An arginine stands out at this site on CGI121, an EKC/KEOPS complex subunit from Malassezia. Its positive charge lies beside a helix bearing alanines and leucines, with aspartates at and just beyond the helix's end. The binder is a nanobody, numbered sequentially along its chain rather than by an antibody scheme. All structures here are computed, and every effect on binding is a prediction rather than a measurement.

Target sequence: METVTLPAAFPAAYRQVYLAKFEGVSNGGALKEALIAASKTPADSAERKRMDFAFIDARLVLSRQQLLTAVVQAIVAADRVSWKDELRVGMKTPSIHSEILWTLNPNNNIADALRQFGVAASTETLILVHVCALPPAGPDPVALAQHMDALVDGTLVAGVDTPVMASLALEPDSRRWKDVGKTYKLQETRAFQQHDTQAVEALVCSTVATKYVGA

Starting nanobody: EVQLVESGGGVVQPGGSLRLSCAASGFTFPIQAMYWYRQAAGIERELIASIKYSGRTKYVDSVKGRFTISRDNSENTMYLQMNSLRAEDTGLYYCAALDLDRPLEGPSSPLYWGQGTLVTVSS

Co-folded model of the target and the binder:
């Protein structure tokens, strides 16, 4: 599990980001069902608190930078205040964690964001994200890591960074490469046509960073 | 109320076998992970084996190949088959289960614990 502490300018409720990547995942379907069941309960229920993570299928997550850009954008949306008198405008989803999934997806369709980036029965590599306050106001990191490991039937790996980009460069025309191009609408770009993986990653991160400009 | 009850401890000779059981009750969500810990005199509790709802297992090197953890999800019961027992396996054996509904804030353990069952390996 990786820990990212955000600068003091960030809201106290959203100063800490925990990232956990799991491989060989076998319970993606059960996790999806538990998330759906939790969504039918009150906002403060044990069911929602138990499942209060972003459950991200890693297939279209190219880099740590893409993911952290989505996290930061979701926090800005959650904290953004736009009033005529006191209305808060920003988030498109009920929670910070679902907002991360929405932000990763380039279009404004929440159902597409869940389909493209949400955990599913087919998920083999899963990333959990938890955004919270610093301890002791927020979770104890050891207890949180145990909770994440218990939820996911898979192997916790050392870091969220992976050789995904190197793998994509070695497998031109892979289904994963094609899906990246389709999802982020990169098929007509020179970077995509030339398999320039660094340029494609930069375009994906730029798309995520500008999500709320077009929203 | 959450409860974990261990059984199956006893006295056995070196090279012998024992099977421990842990019956769990009172959980409202399927128990995602269950654990066996042991505590020798004067030493901190150590994790020795874990099992997930799917049956996925992990072992510490000192018991790997000798101990087998298993679970019956329909009975909410976990087992530890201990073979080729050694004098160093002597200790109090605890069942533990993770409470996914406990608050994670502040200094608290997310684990429920049983009372322990004593295993003595002596000639």
């Amino acid at each position: 599990m990786e820990t990212v502490t955000l600068p003091a300018a960030f809201p106290a409720a959203y100063r800490q980001v925990y990232l956990a990547k799991f491989e060989g995942v076998s319970n993606g379907g059960a996790l999806k069902e538990a998330l759906i069941a939790a969504s039918k309960t009150p906002a403060d229920s044990a069911e929602r608190k138990r499942m209060d993570f972003a459950f991200i299928d890693a297939r279209l997550v190219l880099s740590r930078q893409q993911l952290l850009t989505a996290v930061v954008q979701a926090i800005v949306a959650a904290d953004r205040v736009s009033w005529k008198d006191e209305l808060r405008v920003g988030m498109k989803t009920p929670s910070i964690h679902s907002e991360i999934l929405w932000t990763l997806n380039p279009n404004n369709n929440i159902a597409d964001a869940l389909r493209q980036f949400g955990v599913a029965a087919s998920t083999e590599t899963l990333i959990l994200v938890h955004v919270c306050a610093l301890p002791p106001a927020g979770p104890d990191p050891v207890a949180l890591a145990q909770h994440m490991d218990a939820l996911v039937d898979g192997t916790l790996v050392a870091g969220v960074d992976t050789p995904v980009m190197a793998s994509l460069a070695l497998e031109p025309d892979s289904r994963r490469w094609k899906d990246v191009g389709k999802t982020y609408k990169l098929q007509e770009t020179r970077a995509f046509q030339q398999h320039d993986t660094q340029a494609v990653e930069a375009l994906v991160c730029s798309t995520v960073a500008t999500k709320y400009v077009g929203a | 109320e959450v409860q974990l009850v261990e059984s199956g401890g006893g006295v056995v000779q070196p090279g012998g076998s024992l099977r421990l059981s842990c019956a769990a009750s009172g959980f409202t969500f399927p128990i995602q992970a269950m654990y066996w810990y042991r505590q020798a005199a004067g030493i901190e509790r150590e994790l020795i084996a874990s099992i997930k709802y799917s049956g996925r297992t992990k072992y510490v090197d000192s018991v790997k190949g000798r101990f087998t953890i298993s679970r019956d999800n329909s009975e909410n019961t976990m087992y530890l088959q201990m073979n080729s027992l050694r004098a160093e396996d002597t200790g109090l054996y605890y069942c533990a289960a993770l409470d996914l509904d406990r608050p994670l804030e502040g200094p608290s353990s997310p684990l429920y614990w049983g009372q322990g069952t004593l295993v003595t390996v002596s000639s």

At the start, the binder's CDR1 touches target R50 and A150, while CDR2 meets target D149 and the loop around D153. CDR3 runs along the target helix from A143 to L151 and also reaches R50. Each design is compared with the parent sequence, meaning the best one so far.

The first design makes P110V in CDR3, where the proline rests against target A143. Compared with the parent sequence, P110V is predicted to produce tighter binding. The valine has no steady partner, but CDR1 gains contacts: binder T28 hydrogen-bonds to target R50, binder F29 reaches target L151, and binder A33 forms a backbone hydrogen bond with target A150. Binder L104 loses its hold on target D140 and A143. Removing proline's backbone constraint may let the nanobody settle differently. P110V is carried forward.

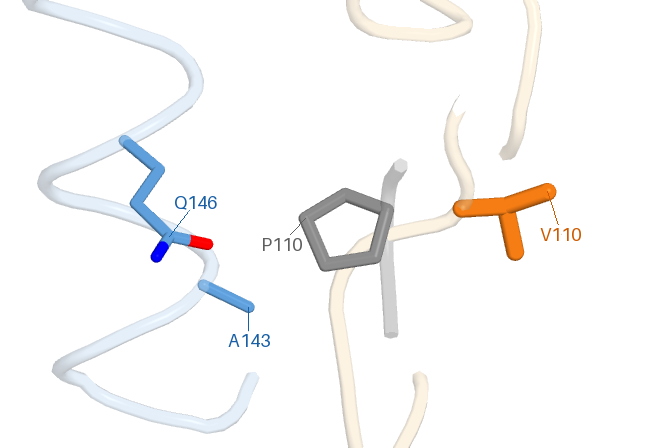
Binder P110V near target A143 and Q146, with the old side chain in gray, the new one in orange and target residues in blue. These views use one predicted model apiece and draw its polar contacts as dashes; the text follows the consensus of the predictions, so the two can differ.

G106A adds a methyl group to a CDR3 glycine whose backbone hydrogen-bonds to that of target D140. Assuming the binder acquires G106A, the complex is expected to be far less stable. The alanine only grazes target P139 and D140, and the backbone bond disappears along with the newly gained CDR1 contacts. Glycine permits close approaches and backbone angles that other residues resist, and this loop probably needs that freedom.

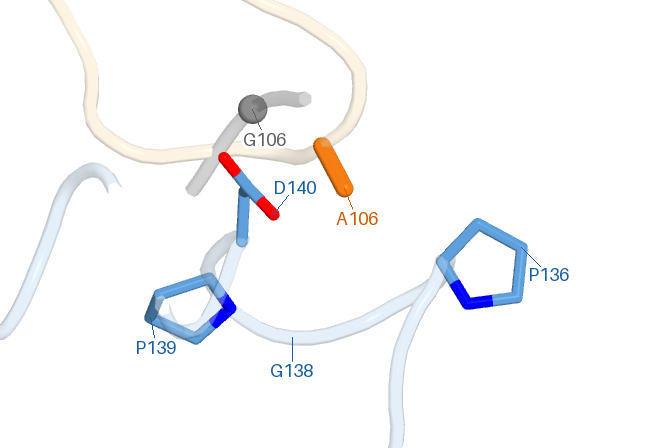
Binder G106A beside target P136, G138, P139 and D140.

In CDR1, F29M replaces a ring that lies against target R50 and L151. Once F29M is in the sequence, predicted affinity is lower. The methionine makes only glancing contact with target R50, and the hydrogen bonds from binder T28 and A33 are lost. A flat, rigid ring may support this edge of the interface better than a flexible chain, even a hydrophobic one.

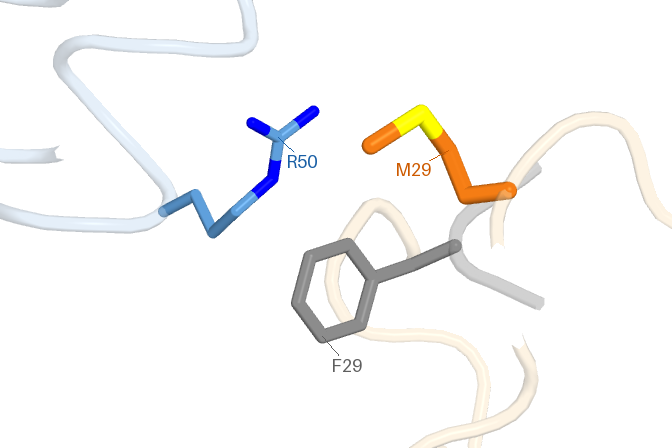
Binder F29M near target R50, with the old binder laid onto the new pose.

R56D reverses a charge in CDR2. The arginine forms a salt bridge with target D153, hydrogen-bonds to the backbone of target G24 and D153, and leans on target G154. Taken alone, the R56D variant is predicted to bind much less tightly than the parent sequence. No reliable arrangement of the complex emerges, so there are no new contacts to read. Aspartate cannot donate those hydrogen bonds, and it probably repels target D153.

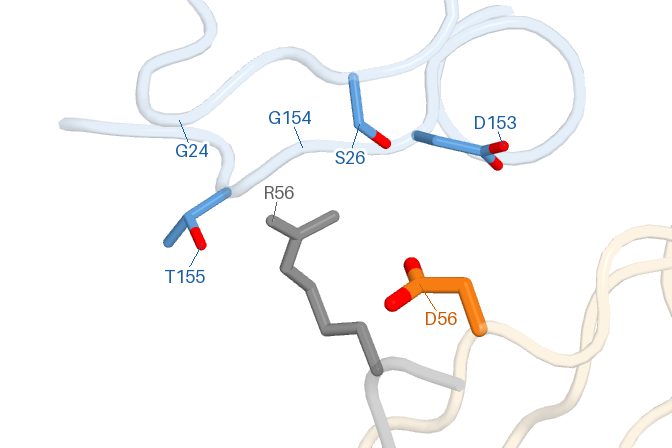
Binder R56D with target G24, S26, D153, G154 and T155.

K52D changes a nearby CDR2 lysine, which pairs with the charge of target D149, touches target D153, and hydrogen-bonds to the target backbone at D149, V152 and G154. In the prediction, K52D renders the binder far less potent at binding the target. The nanobody adopts a different pose, with its D52 against target S206. The end of a helix exposes backbone carbonyl oxygens that suit an ammonium group, so a carboxylate is likely unwelcome there.

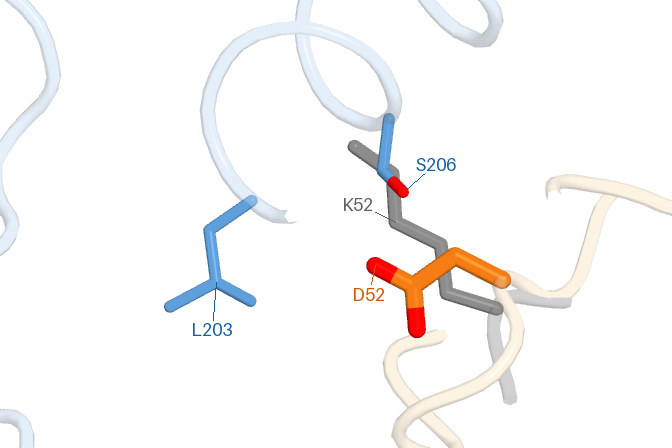
Binder K52D near target L203 and S206, with the old binder laid onto the new pose.

K52Y swaps the same lysine, with its salt bridge and backbone bonds, for a neutral aromatic residue. If K52Y is introduced, binding is expected to weaken greatly. The tyrosine hydrogen-bonds to target D149 and lies against D149 and A150, while binder K58 takes up a salt bridge with that aspartate. The lysine's bonds to the target loop are not replaced. Both substitutions at this position suggest a need for a positive group that can reach into the cluster of oxygens.

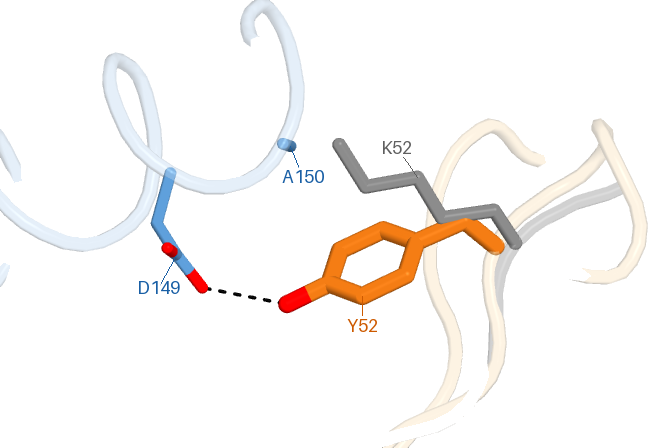
Binder K52Y beside target D149 and A150, with the old binder laid onto the new pose.

L104V shortens a CDR3 leucine that nestles against target F53, L144 and H147. Set against the parent sequence, L104V produces looser predicted binding. The valine keeps target F53 and H147, leaves L144, touches R50 and H130, and forms a backbone bond with target K49. Meanwhile, binder G106 loses its bond to target D140. The shorter side chain seems to draw the loop into another position, where the new contacts do not repay the lost ones.

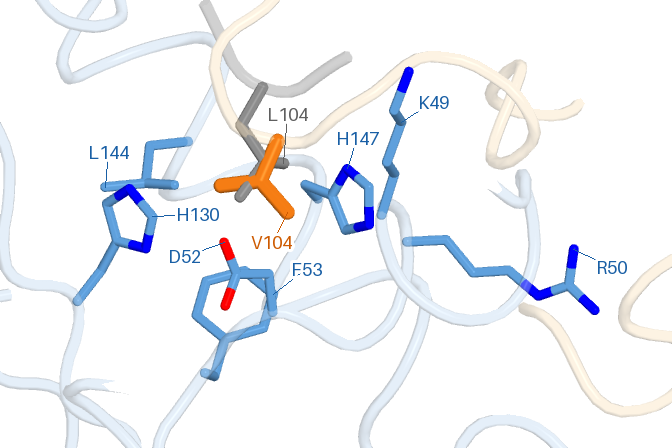
Binder L104V among target K49, R50, F53, H130, L144 and H147.

Next door, E105Y replaces a glutamate that only brushes target A137 and P139. Should the binder acquire E105Y, the modelled complex is less stable. The tyrosine lies along target A137, G138 and P139, but the CDR1 contacts that arrived with P110V are lost. Better local packing may come at a cost to the fit elsewhere, although the contacts do not establish the cause.

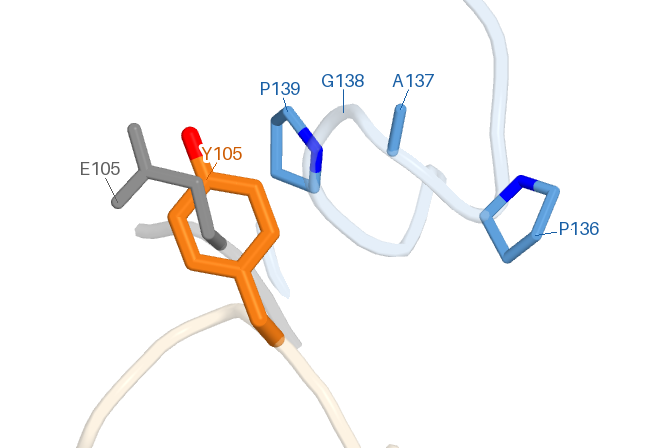
Binder E105Y along target P136, A137, G138 and P139.

Y35F removes the hydroxyl from a CDR1 tyrosine that sits just within reach of target D149 and A150. With Y35F in the sequence, computed affinity is much lower, and the nanobody cannot be placed on the target with confidence. The tyrosine's faint contacts do not explain so large an effect. Its hydroxyl might help organize the binder's own loops, but that is conjecture.

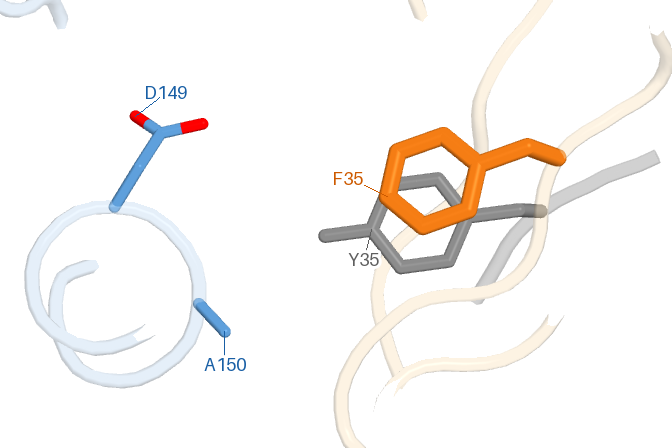
Binder Y35F near target D149 and A150.

F29S puts a small polar residue in place of the CDR1 ring that contacts target R50 and L151. On its own, the F29S variant is expected to bind far less tightly than the parent sequence. The serine finds no lasting contact, binder T28 and A33 lose their hydrogen bonds, and binder K52 shifts its salt bridge from target D149 to D153. Since methionine does less harm than serine, hydrophobic bulk probably helps here, with the ring serving best of those tried.

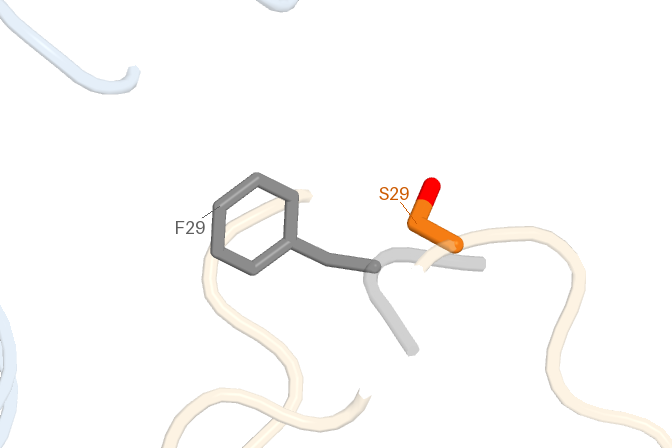
Binder F29S, with the old binder laid onto the new pose and no target residue close enough to draw.

In CDR3, D101V replaces an aspartate that touches target A46 and forms a salt bridge with target R50. D101V is predicted to render the binder much less potent at binding. The valine scarcely reaches either residue. Binder L104 also leaves target F53, and binder G106 and R56 lose their bonds to the target backbone at D140 and D153, respectively. The charge pair likely anchors CDR3 in a way that a nonpolar side chain of similar size cannot.

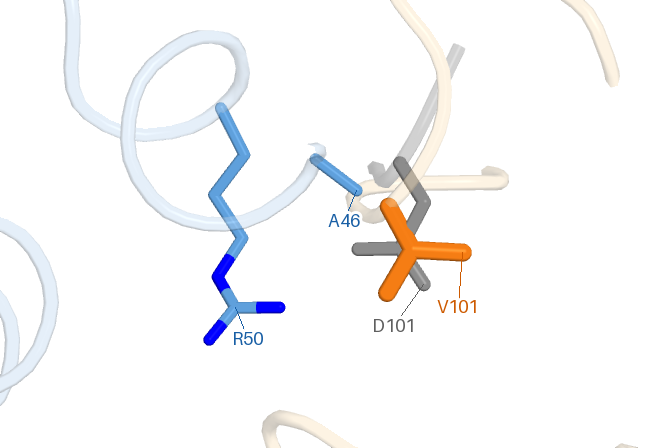
Binder D101V beside target A46 and R50.

A33L enlarges a CDR1 alanine whose backbone hydrogen-bonds to that of target A150. If A33L is introduced, predicted binding improves. In place of that bond, the leucine presses against target D149 and A150. Binder K52, L100 and V110 gain packing against target D149, A150 and A143, respectively. The small target A150 plausibly leaves room for a larger hydrophobic partner. The contacts of binder T28 with target R50 and binder F29 with target L151 vanish here too, so their loss alone is a weak explanation for earlier setbacks. A33L joins P110V in the parent sequence.

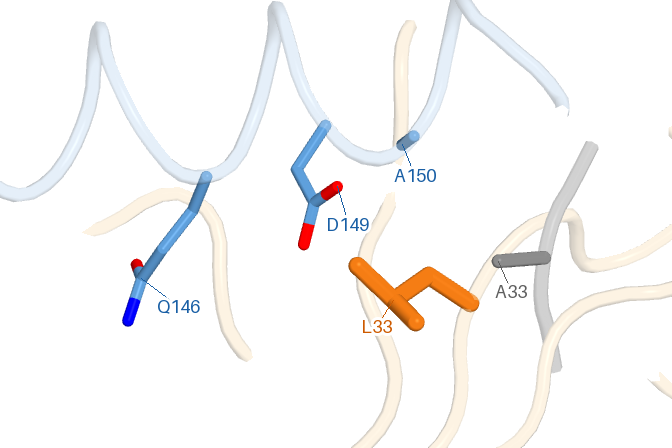
Binder A33L near target Q146, D149 and A150.

K58E reverses the charge of a CDR2 lysine with no consistent target partner. Compared with the parent sequence, K58E produces roughly equivalent predicted binding. The glutamate merely skims target T155. Unlike binder positions 52 and 56, this one appears too peripheral for charge to matter much. The parent sequence keeps its lysine.

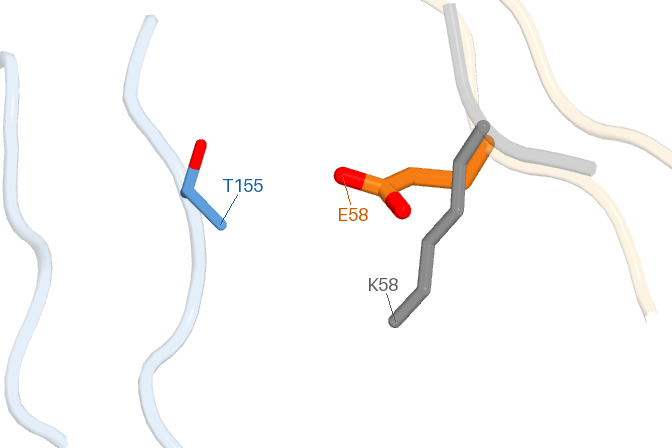
Binder K58E near target T155.

L98Y alters a CDR3 leucine that lies across target Q146, H147 and A150. Assuming the binder acquires L98Y, the complex is predicted to be about as stable as before. The tyrosine retains those contacts and adds a hydrogen bond to target H147. That bond may only offset the cost of fitting a larger ring and stripping water from its hydroxyl. The substitution is not kept.

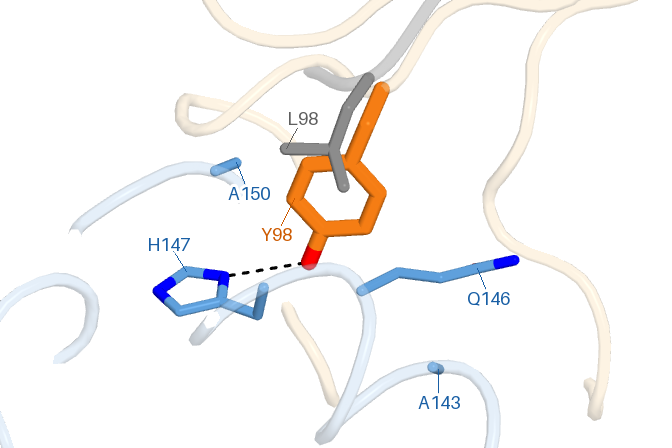
Binder L98Y with target A143, Q146, H147 and A150.

L98V places a smaller, branched residue at the same position, where leucine meets target Q146, H147 and A150. Once L98V is in the sequence, predicted affinity is higher. The valine keeps target Q146 and A150 but gives up H147, and binder G106 regains its backbone bond with target D140. Contact with the histidine from this position seems dispensable, and a compact side chain may let CDR3 seat better. L98V is kept.

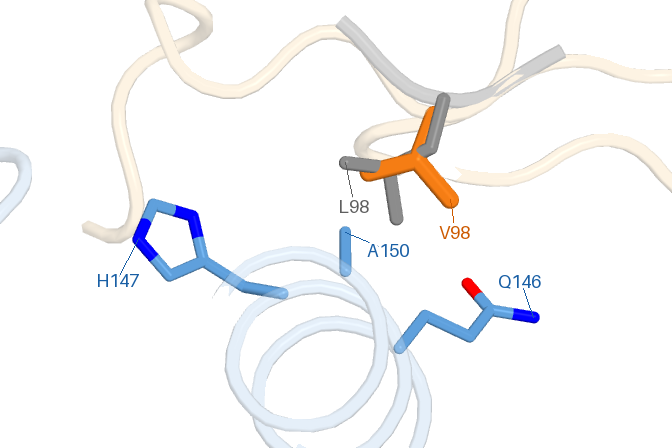
Binder L98V beside target Q146, H147 and A150.

The best design overall carries A33L, L98V and P110V. It is predicted to bind far better than the starting nanobody, and its interface is modelled with confidence.

Final sequence: EVQLVESGGGVVQPGGSLRLSCAASGFTFPIQLMYWYRQAAGIERELIASIKYSGRTKYVDSVKGRFTISRDNSENTMYLQMNSLRAEDTGLYYCAAVDLDRPLEGPSSVLYWGQGTLVTVSS

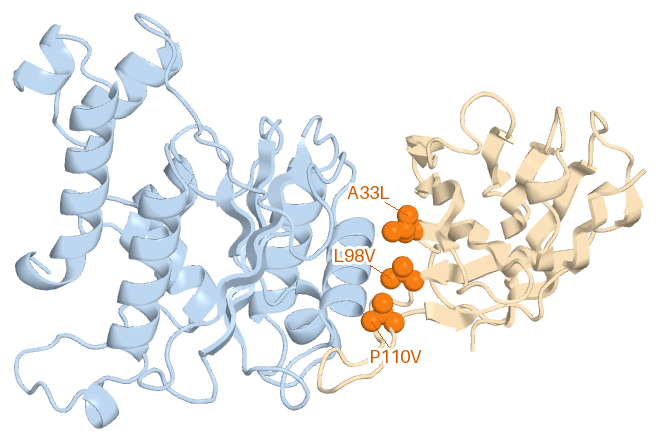
The whole final complex, with the target in pale blue, the binder in pale orange and the side chains changed by A33L, L98V and P110V as orange spheres.

Against this target, the predictions favor hydrophobic coverage of the helix, flanked by charged anchors. One anchor is the binder's positive K52 and R56, facing target D149, D153 and nearby backbone oxygens. The other is the binder's negative D101, facing target R50. Between them, the preferred binder residues are leucine at 33 and valine at 98 around target A150, leucine at 104 reaching target L144 and H147, and valine rather than proline at 110. Binder L100 also packs into this region, though no substitution tests it.

The predictions further favor glycine at binder position 106, whose backbone meets target G138 and D140, along with tyrosine at 35 and phenylalanine at 29, even though that phenylalanine is not among the final contacts. They argue against removing or reversing the anchoring charges, shortening binder L104, or placing tyrosine at binder position 105. Glutamate at binder position 58 and tyrosine at 98 are tolerated without predicted benefit, and an added contact appears to help only when the rest of the interface fits well around it.